Client: My target is DapH2, an archaeal protein.

Target sequence: MDRSGVWEILRTGGTVGRDTPGHEDYDRALNECIVKRLRYNTLPLTPEERKAALSDLLGYPVSENTKVVPPFHCDLGFNIKLGKNVLINYDCILLDTAEISVGDNTLIGPGTKIVTANHPHDAEKRRDWSVSGNPIKIEEDVWMGAGVVVIPGVTIGARSIIGAGSVVTKDVSPDTVVAGNPARIIRYL

Starting binder: SKEELIEALLEKMDESADANSDEKEEIRNNPDLSPEEKRKKIAEVKARQKEEQKKQQKKLEEVKKA

This is the structural model for those sequences.
């Protein structure tokens, strides 16, 4: 999907600030997402209408049996890629400055936050709300418990289990159970 | 014992994940690299890490079977 230059900057790991050419396109996308997200979360939609609203928010036809339980929050929407038979439970926040991909059959517990956005380490550079992103990949058949936090750039390996309340700061190996802050391997499956 | 060997392998897997995370952090913070160079180097670390994970998983499966 080809977008203005601001999206190419974000896709390659660059930083977008208020002086970046095309920043107005980034602002517009944020505002458009607010409208779509509020409609998804607050209107009394039938199941069919809810699926259509979700597909509109994410920018593609959402796959069979995939369900996102409102309320759901994201800042762009169109960088979120959901596989088949995915469940995202209540009150999840997916900040999709960079791509968030969720593999088939993955279950994500309520109140989980998946955040791709970074801000500069230099405080002065943060004053214009400059942002960059590192993508997050959650592979297939993962079970994330309630209240998990995933930070930018993490890959969560297939069939892993992330204990409730965990803060995932590093890649998770397939077929393991991790828990804690920072999350560590507690068991092989 | 089997349980002790599994626990040791899991500890090595955590250590490997720490090392890979540290390497990626070093790349991200390297002022001499362009964003594109950082992206390529991080992709190389991720590819190597995926191969390491496959070998680790194979070893764990062998221990579980024994």
């Amino acid at each position: 999907m080809d977008r203005s230059g601001v999206w190419e900057i974000l896709r390659t790991g660059g930083t977008v600030g208020r002086d970046t050419p095309g920043h107005e396109d980034y602002d517009r996308a944020l505002n458009e997402c607010i409208v779509k997200r509020l409609r998804y979360n607050t209107l009394p939609l039938t199941p069919e209408e809810r699926k259509a609203a979700l597909s509109d928010l994410l920018g593609y036809p959402v796959s069979e049996n995939t369900k996102v339980v409102p309320p759901f929050h994201c800042d762009l929407g169109f960088n979120i890629k959901l596989g088949k038979n995915v469940l995202i439970n209540y009150d999840c926040i997916l900040l999709d400055t960079a791509e968030i991909s969720v593999g088939d059959n993955t279950l994500i517990g309520p109140g989980t936050k998946i955040v791709t956005a970074n801000h500069p380490h230099d405080a002065e550079k943060r004053r214009d709300w400059s942002v960059s992103g590192n993508p997050i990949k959650i592979e297939e058949d993962v079970w994330m418990g309630a209240g998990v936090v995933v930070i930018p750039g993490v890959t969560i390996g297939a069939r892993s289990i992330i204990g409730a309340g965990s803060v995932v700061t590093k890649d998770v190996s397939p077929d393991t159970v991790v828990a804690g802050n920072p999350a560590r391997i507690i068991r092989y499956l | 014992s089997k349980e002790e060997l599994i626990e040791a392998l899991l500890e090595k897997m955590d250590e490997s994940a720490d090392a890979n995370s540290d390497e990626k952090e070093e790349i991200r913070n390297n002022p001499d690299l362009s964003p594109e160079e950082k992206r390529k180097k991080i992709a190389e670390v991720k590819a190597r890490q995926k191969e390491e994970q496959k070998k680790q998983q194979k070893k764990l499966e062998e221990v579980k079977k024994a």

Where does the binder sit?

Consultant: Its two helices lie against strands and loops near the target's C-terminus. On the first helix, L10, M13 and D14 gather around target I185, while D18 forms salt bridges with target K170 and R184. The second helix runs past target D171, P174 and Y188. All structures and binding effects here are computed, and would need confirming by experiment.

Client: In the first trial, how does mutating the binder from Q to W at position 53 affect recognition?

Consultant: Predicted recognition improves, making this the running best. On the second helix, glutamine rests against target S173 and P174; tryptophan also covers D171 and V172. Its broad ring probably buries more of this loop.

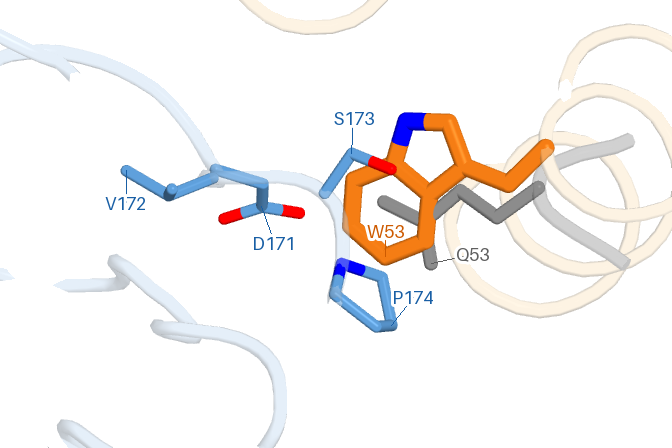
Q to W at position 53, with the old side chain gray, the new one orange and target D171, V172, S173 and P174 blue. Throughout, dashed lines are the polar contacts of just the one model drawn; the text counts only contacts that most of the models share.

Client: Would D to L at position 18 with E to R at position 25 be expected to bind less well?

Consultant: Yes, far weaker binding is predicted, so neither stays. The variant cannot be placed reliably. Binder E25 only grazes target H121, so I suspect position 18: leucine cannot replace aspartate's salt bridges to target K170 and R184.

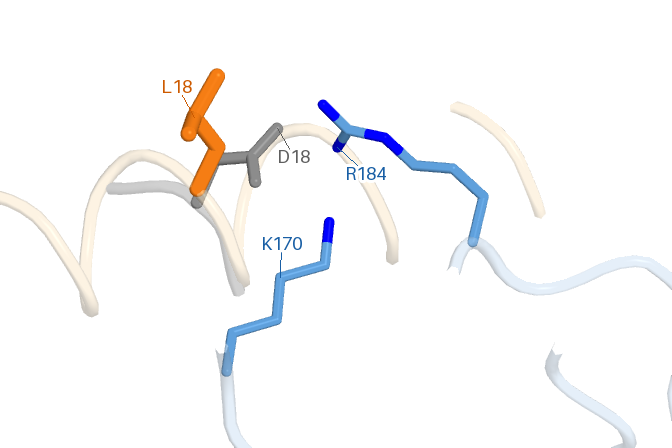
D to L at position 18, overlaid on the earlier pose beside target K170 and R184.

Client: Rank K to H at position 24 plus R to S at position 39 against the running best.

Consultant: They look equivalent in the predictions, so the running best stands. Histidine gives up a salt bridge to target D171, while serine replaces packing against target T12 with a hydrogen bond to its backbone. These changes may offset each other.

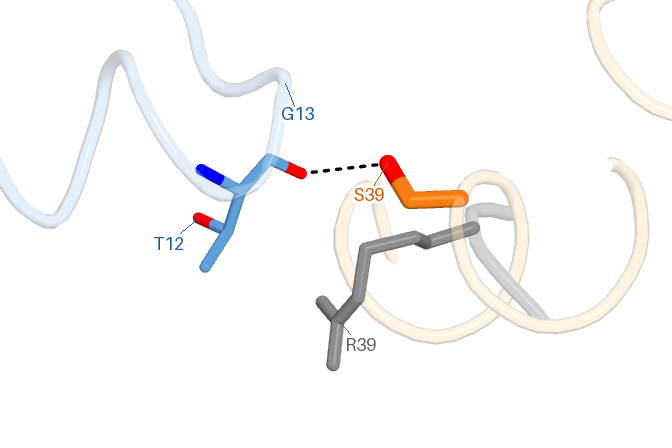
R to S at position 39, near target T12 and G13.

Client: What happens to recognition with W to Q at position 53 and Q to T at position 57?

Consultant: Predicted recognition suffers, and both are dropped. Position 53's packing shrinks to target P174 alone. Threonine still touches target Y188 but loses glutamine's hydrogen bonds to target S173 and the P174 backbone. Both plausibly loosen the hold on this loop.

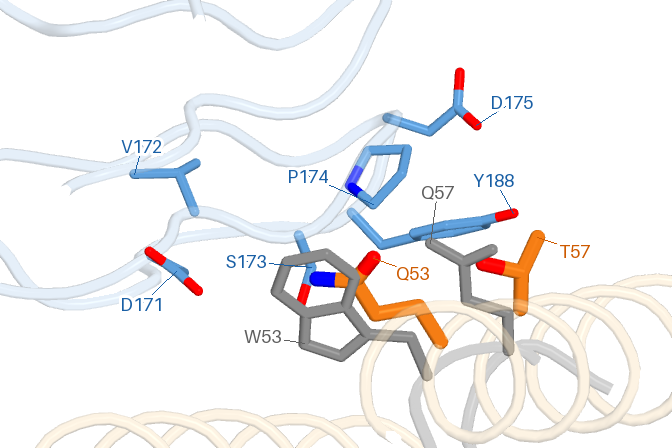
W to Q at position 53 and Q to T at position 57, with target D171 through D175 and Y188.

Client: Is D to E at position 14 with K to F at position 64 expected to bind less well?

Consultant: Yes, far weaker binding is expected, so neither is kept. Glutamate's salt bridge goes to target R184 instead of K170, while phenylalanine, like lysine, lies against target Y188. Binder W53 and Q57 also lose some contacts, suggesting a wider shift that cannot be assigned to either mutation.

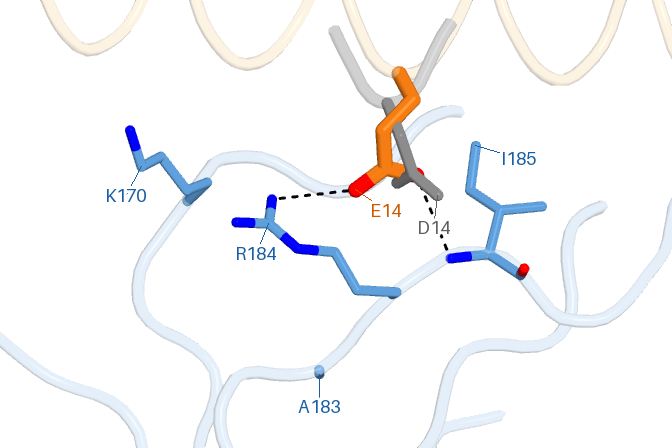
D to E at position 14, beside target K170, R184 and I185.

Client: Which is predicted to bind more strongly, the running best or M to H at position 13 with K to R at position 24?

Consultant: The running best, by a large predicted margin, so it stays. No dependable bound arrangement emerges. Arginine retains the charge that pairs with target D171, so the likelier problem is polar histidine replacing methionine against hydrophobic target I185.

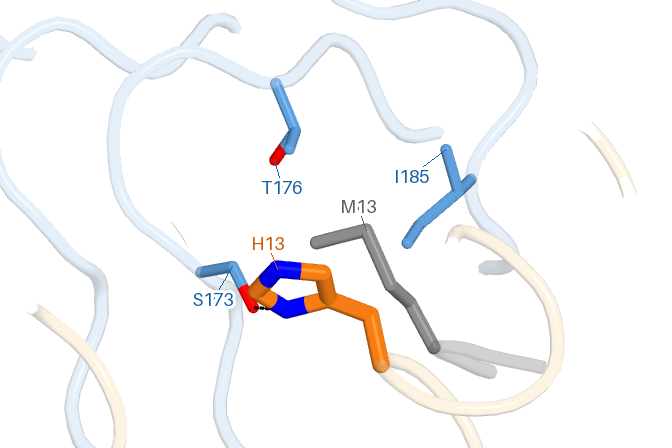
M to H at position 13, near target S173, T176 and I185.

Client: Could you help me understand the effect of M to S at position 13 with E to L at position 61?

Consultant: Predicted recognition suffers greatly, and both are discarded. The binder's placement is uncertain. Serine may be too small to cover target I185, and leucine cannot make glutamate's hydrogen bond to target Y188; either could matter.

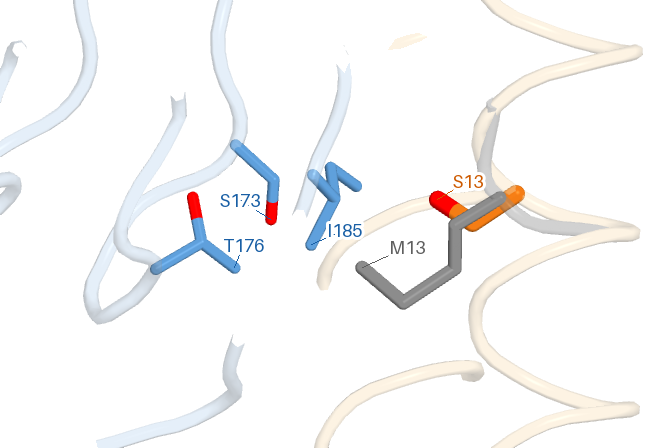
M to S at position 13, overlaid on the earlier pose near target S173, T176 and I185.

Client: Would L to I at position 10 with L to V at position 60 be expected to bind less well?

Consultant: Yes, weaker binding is predicted, so both leucines stay. Isoleucine keeps target I185 and R187 and adds Y188, which the shorter valine still touches. However, binder E61 loses target Y188, and binder D14 loses a backbone hydrogen bond to target K170. Perhaps these beta-branched residues, less suited to helices, disturb their neighbours.

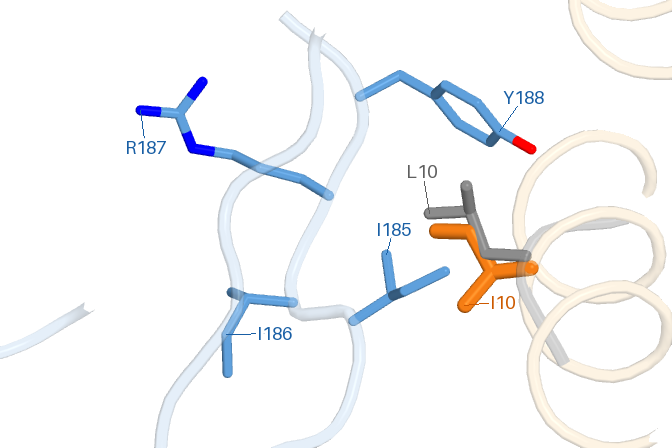
L to I at position 10, beside target I185 through Y188.

Client: How does E to A at position 25 with K to R at position 46 rank?

Consultant: Level with the running best in predicted binding, and neither is adopted. Alanine gives up only a glancing contact with target H121. Arginine keeps lysine's hydrogen bond to target T155 and also bonds to the target G153 backbone, without evident benefit.

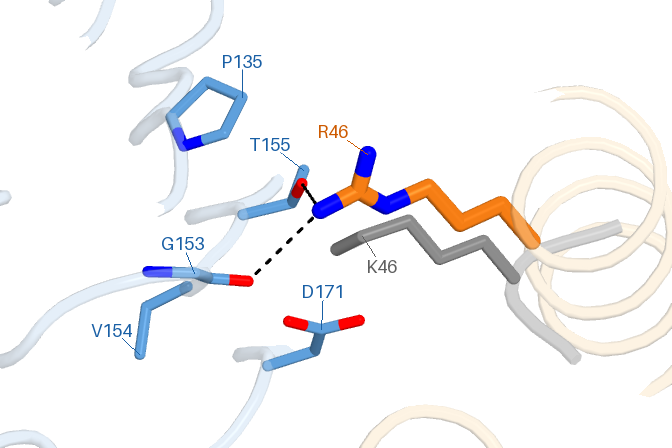
K to R at position 46, near target G153, T155 and D171.

Client: How do E to Q at position 25 and K to R at position 64 affect recognition?

Consultant: Predicted recognition is essentially the same, so the running best stands. Position 25 still just brushes target H121. Arginine keeps the packing against target Y188 and adds hydrogen bonds to the backbone there and at target L189, so extra bonds need not mean improvement.

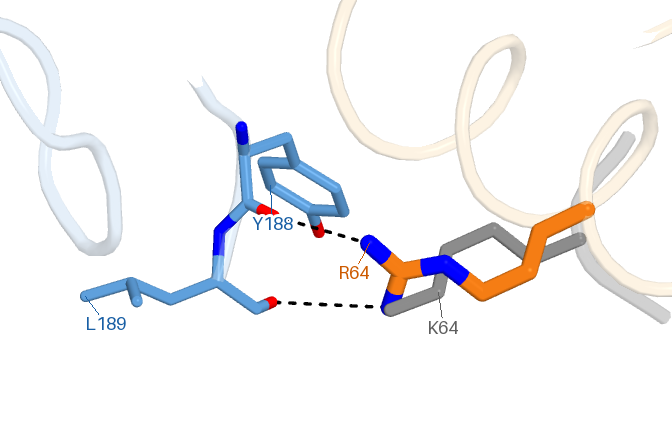
K to R at position 64, beside target Y188 and L189.

Client: Would D to N at position 14 with K to R at position 64 be expected to bind less well?

Consultant: No, better binding is predicted, and both join the running best. Asparagine loses the salt bridge to target K170 but keeps its packing and its hydrogen bond to the target I185 backbone. Arginine again bonds to the target's terminal backbone. Elsewhere, binder E11 pairs with target R184, and binder S21 meets target K170. The previous trial points toward asparagine or the combination, though neither mutation is tested alone.

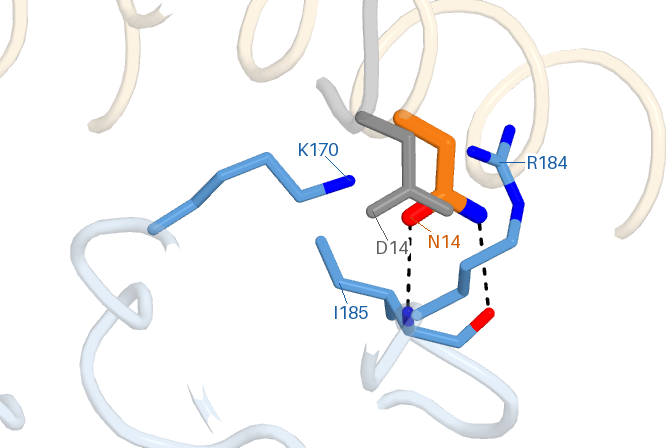
D to N at position 14, beside target K170, R184 and I185.

Client: Rank A to T at position 17 plus S to W at position 21 against that design.

Consultant: The running best is predicted to bind more strongly, and it stays. Threonine, like alanine, hardly engages the target. Tryptophan reaches beyond target K170 to G153 and V154, but binder K46 loses its hydrogen bonds nearby and binder E11 its salt bridge. The ring may crowd this loop region.

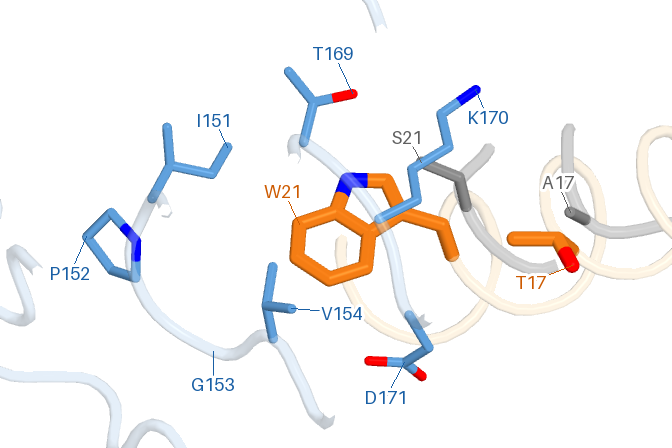
A to T at position 17 and S to W at position 21, near target G153, V154, K170 and D171.

Client: What do N to A at position 14 and Q to W at position 49 do to recognition?

Consultant: It suffers badly in the prediction, so neither is retained. Without a trustworthy pose, the cause is uncertain. Alanine removes the amide beside the target I185 backbone, while tryptophan adds bulk where glutamine only skims target D171.

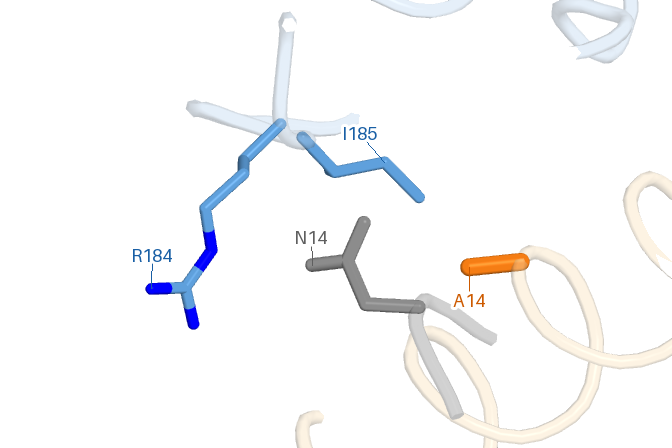
N to A at position 14, beside target R184 and I185.

Client: Is L to I at position 10 with E to S at position 36 expected to bind less well?

Consultant: No, comparable binding is expected, and the running best remains. Position 10's packing moves from target R187 to I185 and Y188, while position 36 stays at the fringe of target T12. Isoleucine seems tolerable here, which casts some suspicion on valine at position 60 in the earlier pairing.

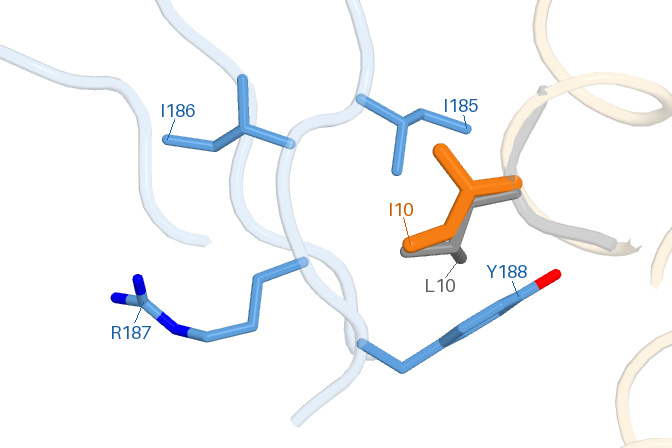
L to I at position 10, near target I185, R187 and Y188.

Client: Which is predicted to be stronger, S to W at position 21 alone or the running best?

Consultant: The running best has the stronger predicted binding, so serine stays. Tryptophan spreads from target K170 onto G153, V154 and D171, but binder K46 loses its links to target T155 and D171, and binder E11 loses target R184. This mutation alone is enough to hurt, probably by displacing useful polar contacts.

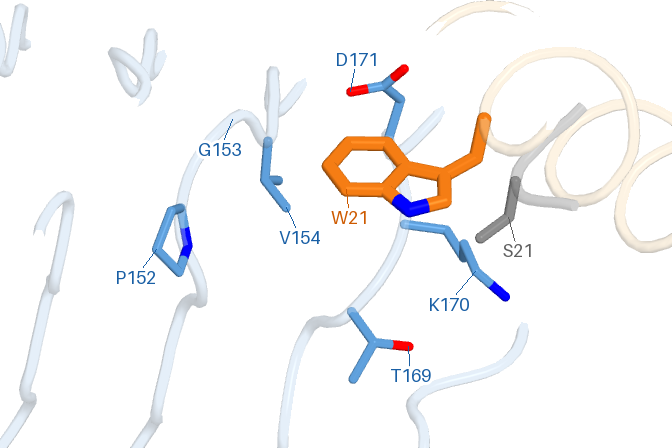
S to W at position 21, near target G153, V154, K170 and D171.

Client: I wonder how K to M at position 24 with P to N at position 35 affects recognition.

Consultant: Predicted recognition improves, and both are kept. The contacts do not explain it well: methionine gives up the salt bridge to target D171, and asparagine only brushes target G13 and G14, where proline sits snugly. Binder A17 does regain packing against target K170, but neither mutation can take sole credit.

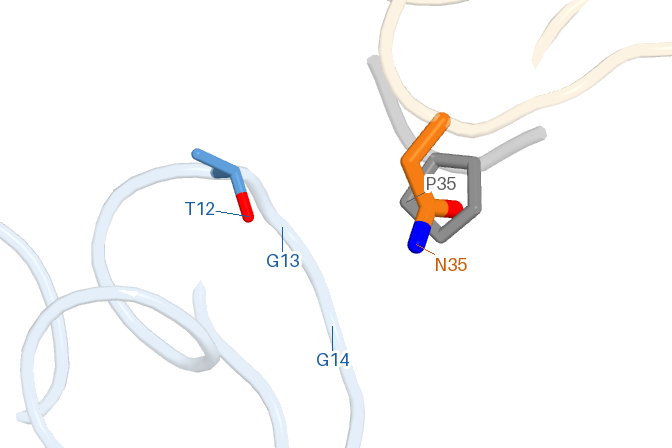
P to N at position 35, near target T12, G13 and G14.

Client: Which design is best overall?

Consultant: That last one, carrying N14, M24, N35, W53 and R64. It is predicted to bind far better than the start, with a confidently modelled interface.

Final binder: SKEELIEALLEKMNESADANSDEMEEIRNNPDLSNEEKRKKIAEVKARQKEEWKKQQKKLEEVRKA

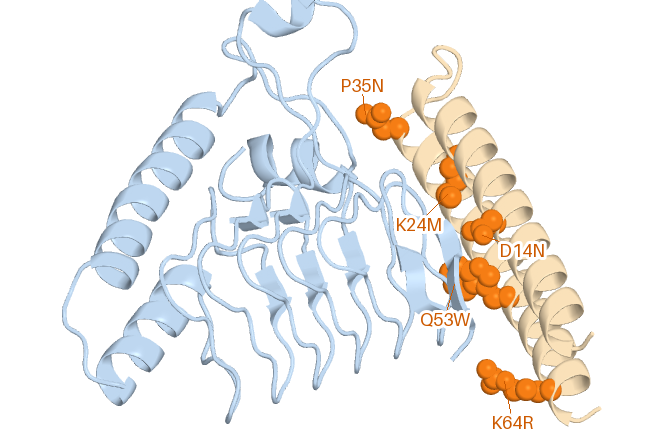
The final complex, with the target pale blue, the binder pale orange and side chains that differ from the start as orange spheres.

Client: What does this target want from a binder?

Consultant: On the first helix, the predictions favor hydrophobic side chains at positions 10 and 13 against the target's I185 to R187 strand, asparagine at 14 bonding to its backbone, and acids at 11 and 18 facing the basic patch of target K170 and R184.

On the second, they favor tryptophan at 53 across target D171 to P174, the only gain traced to a single mutation. Around it, they favor a basic residue at 46 near target T155 and D171, glutamine at 57 bonding to the loop, and leucine at 60, glutamate at 61 and arginine at 64 surrounding target Y188. Binder M24 and N35 are favored together, for unclear reasons.

The predictions argue against tryptophan at 21. More tentatively, since these mutations come in pairs, they disfavor polar residues at 13, glutamate or alanine at 14, losing the acid at 18, and shortening 57 or 60. Added packing seems most useful when the surrounding polar contacts survive.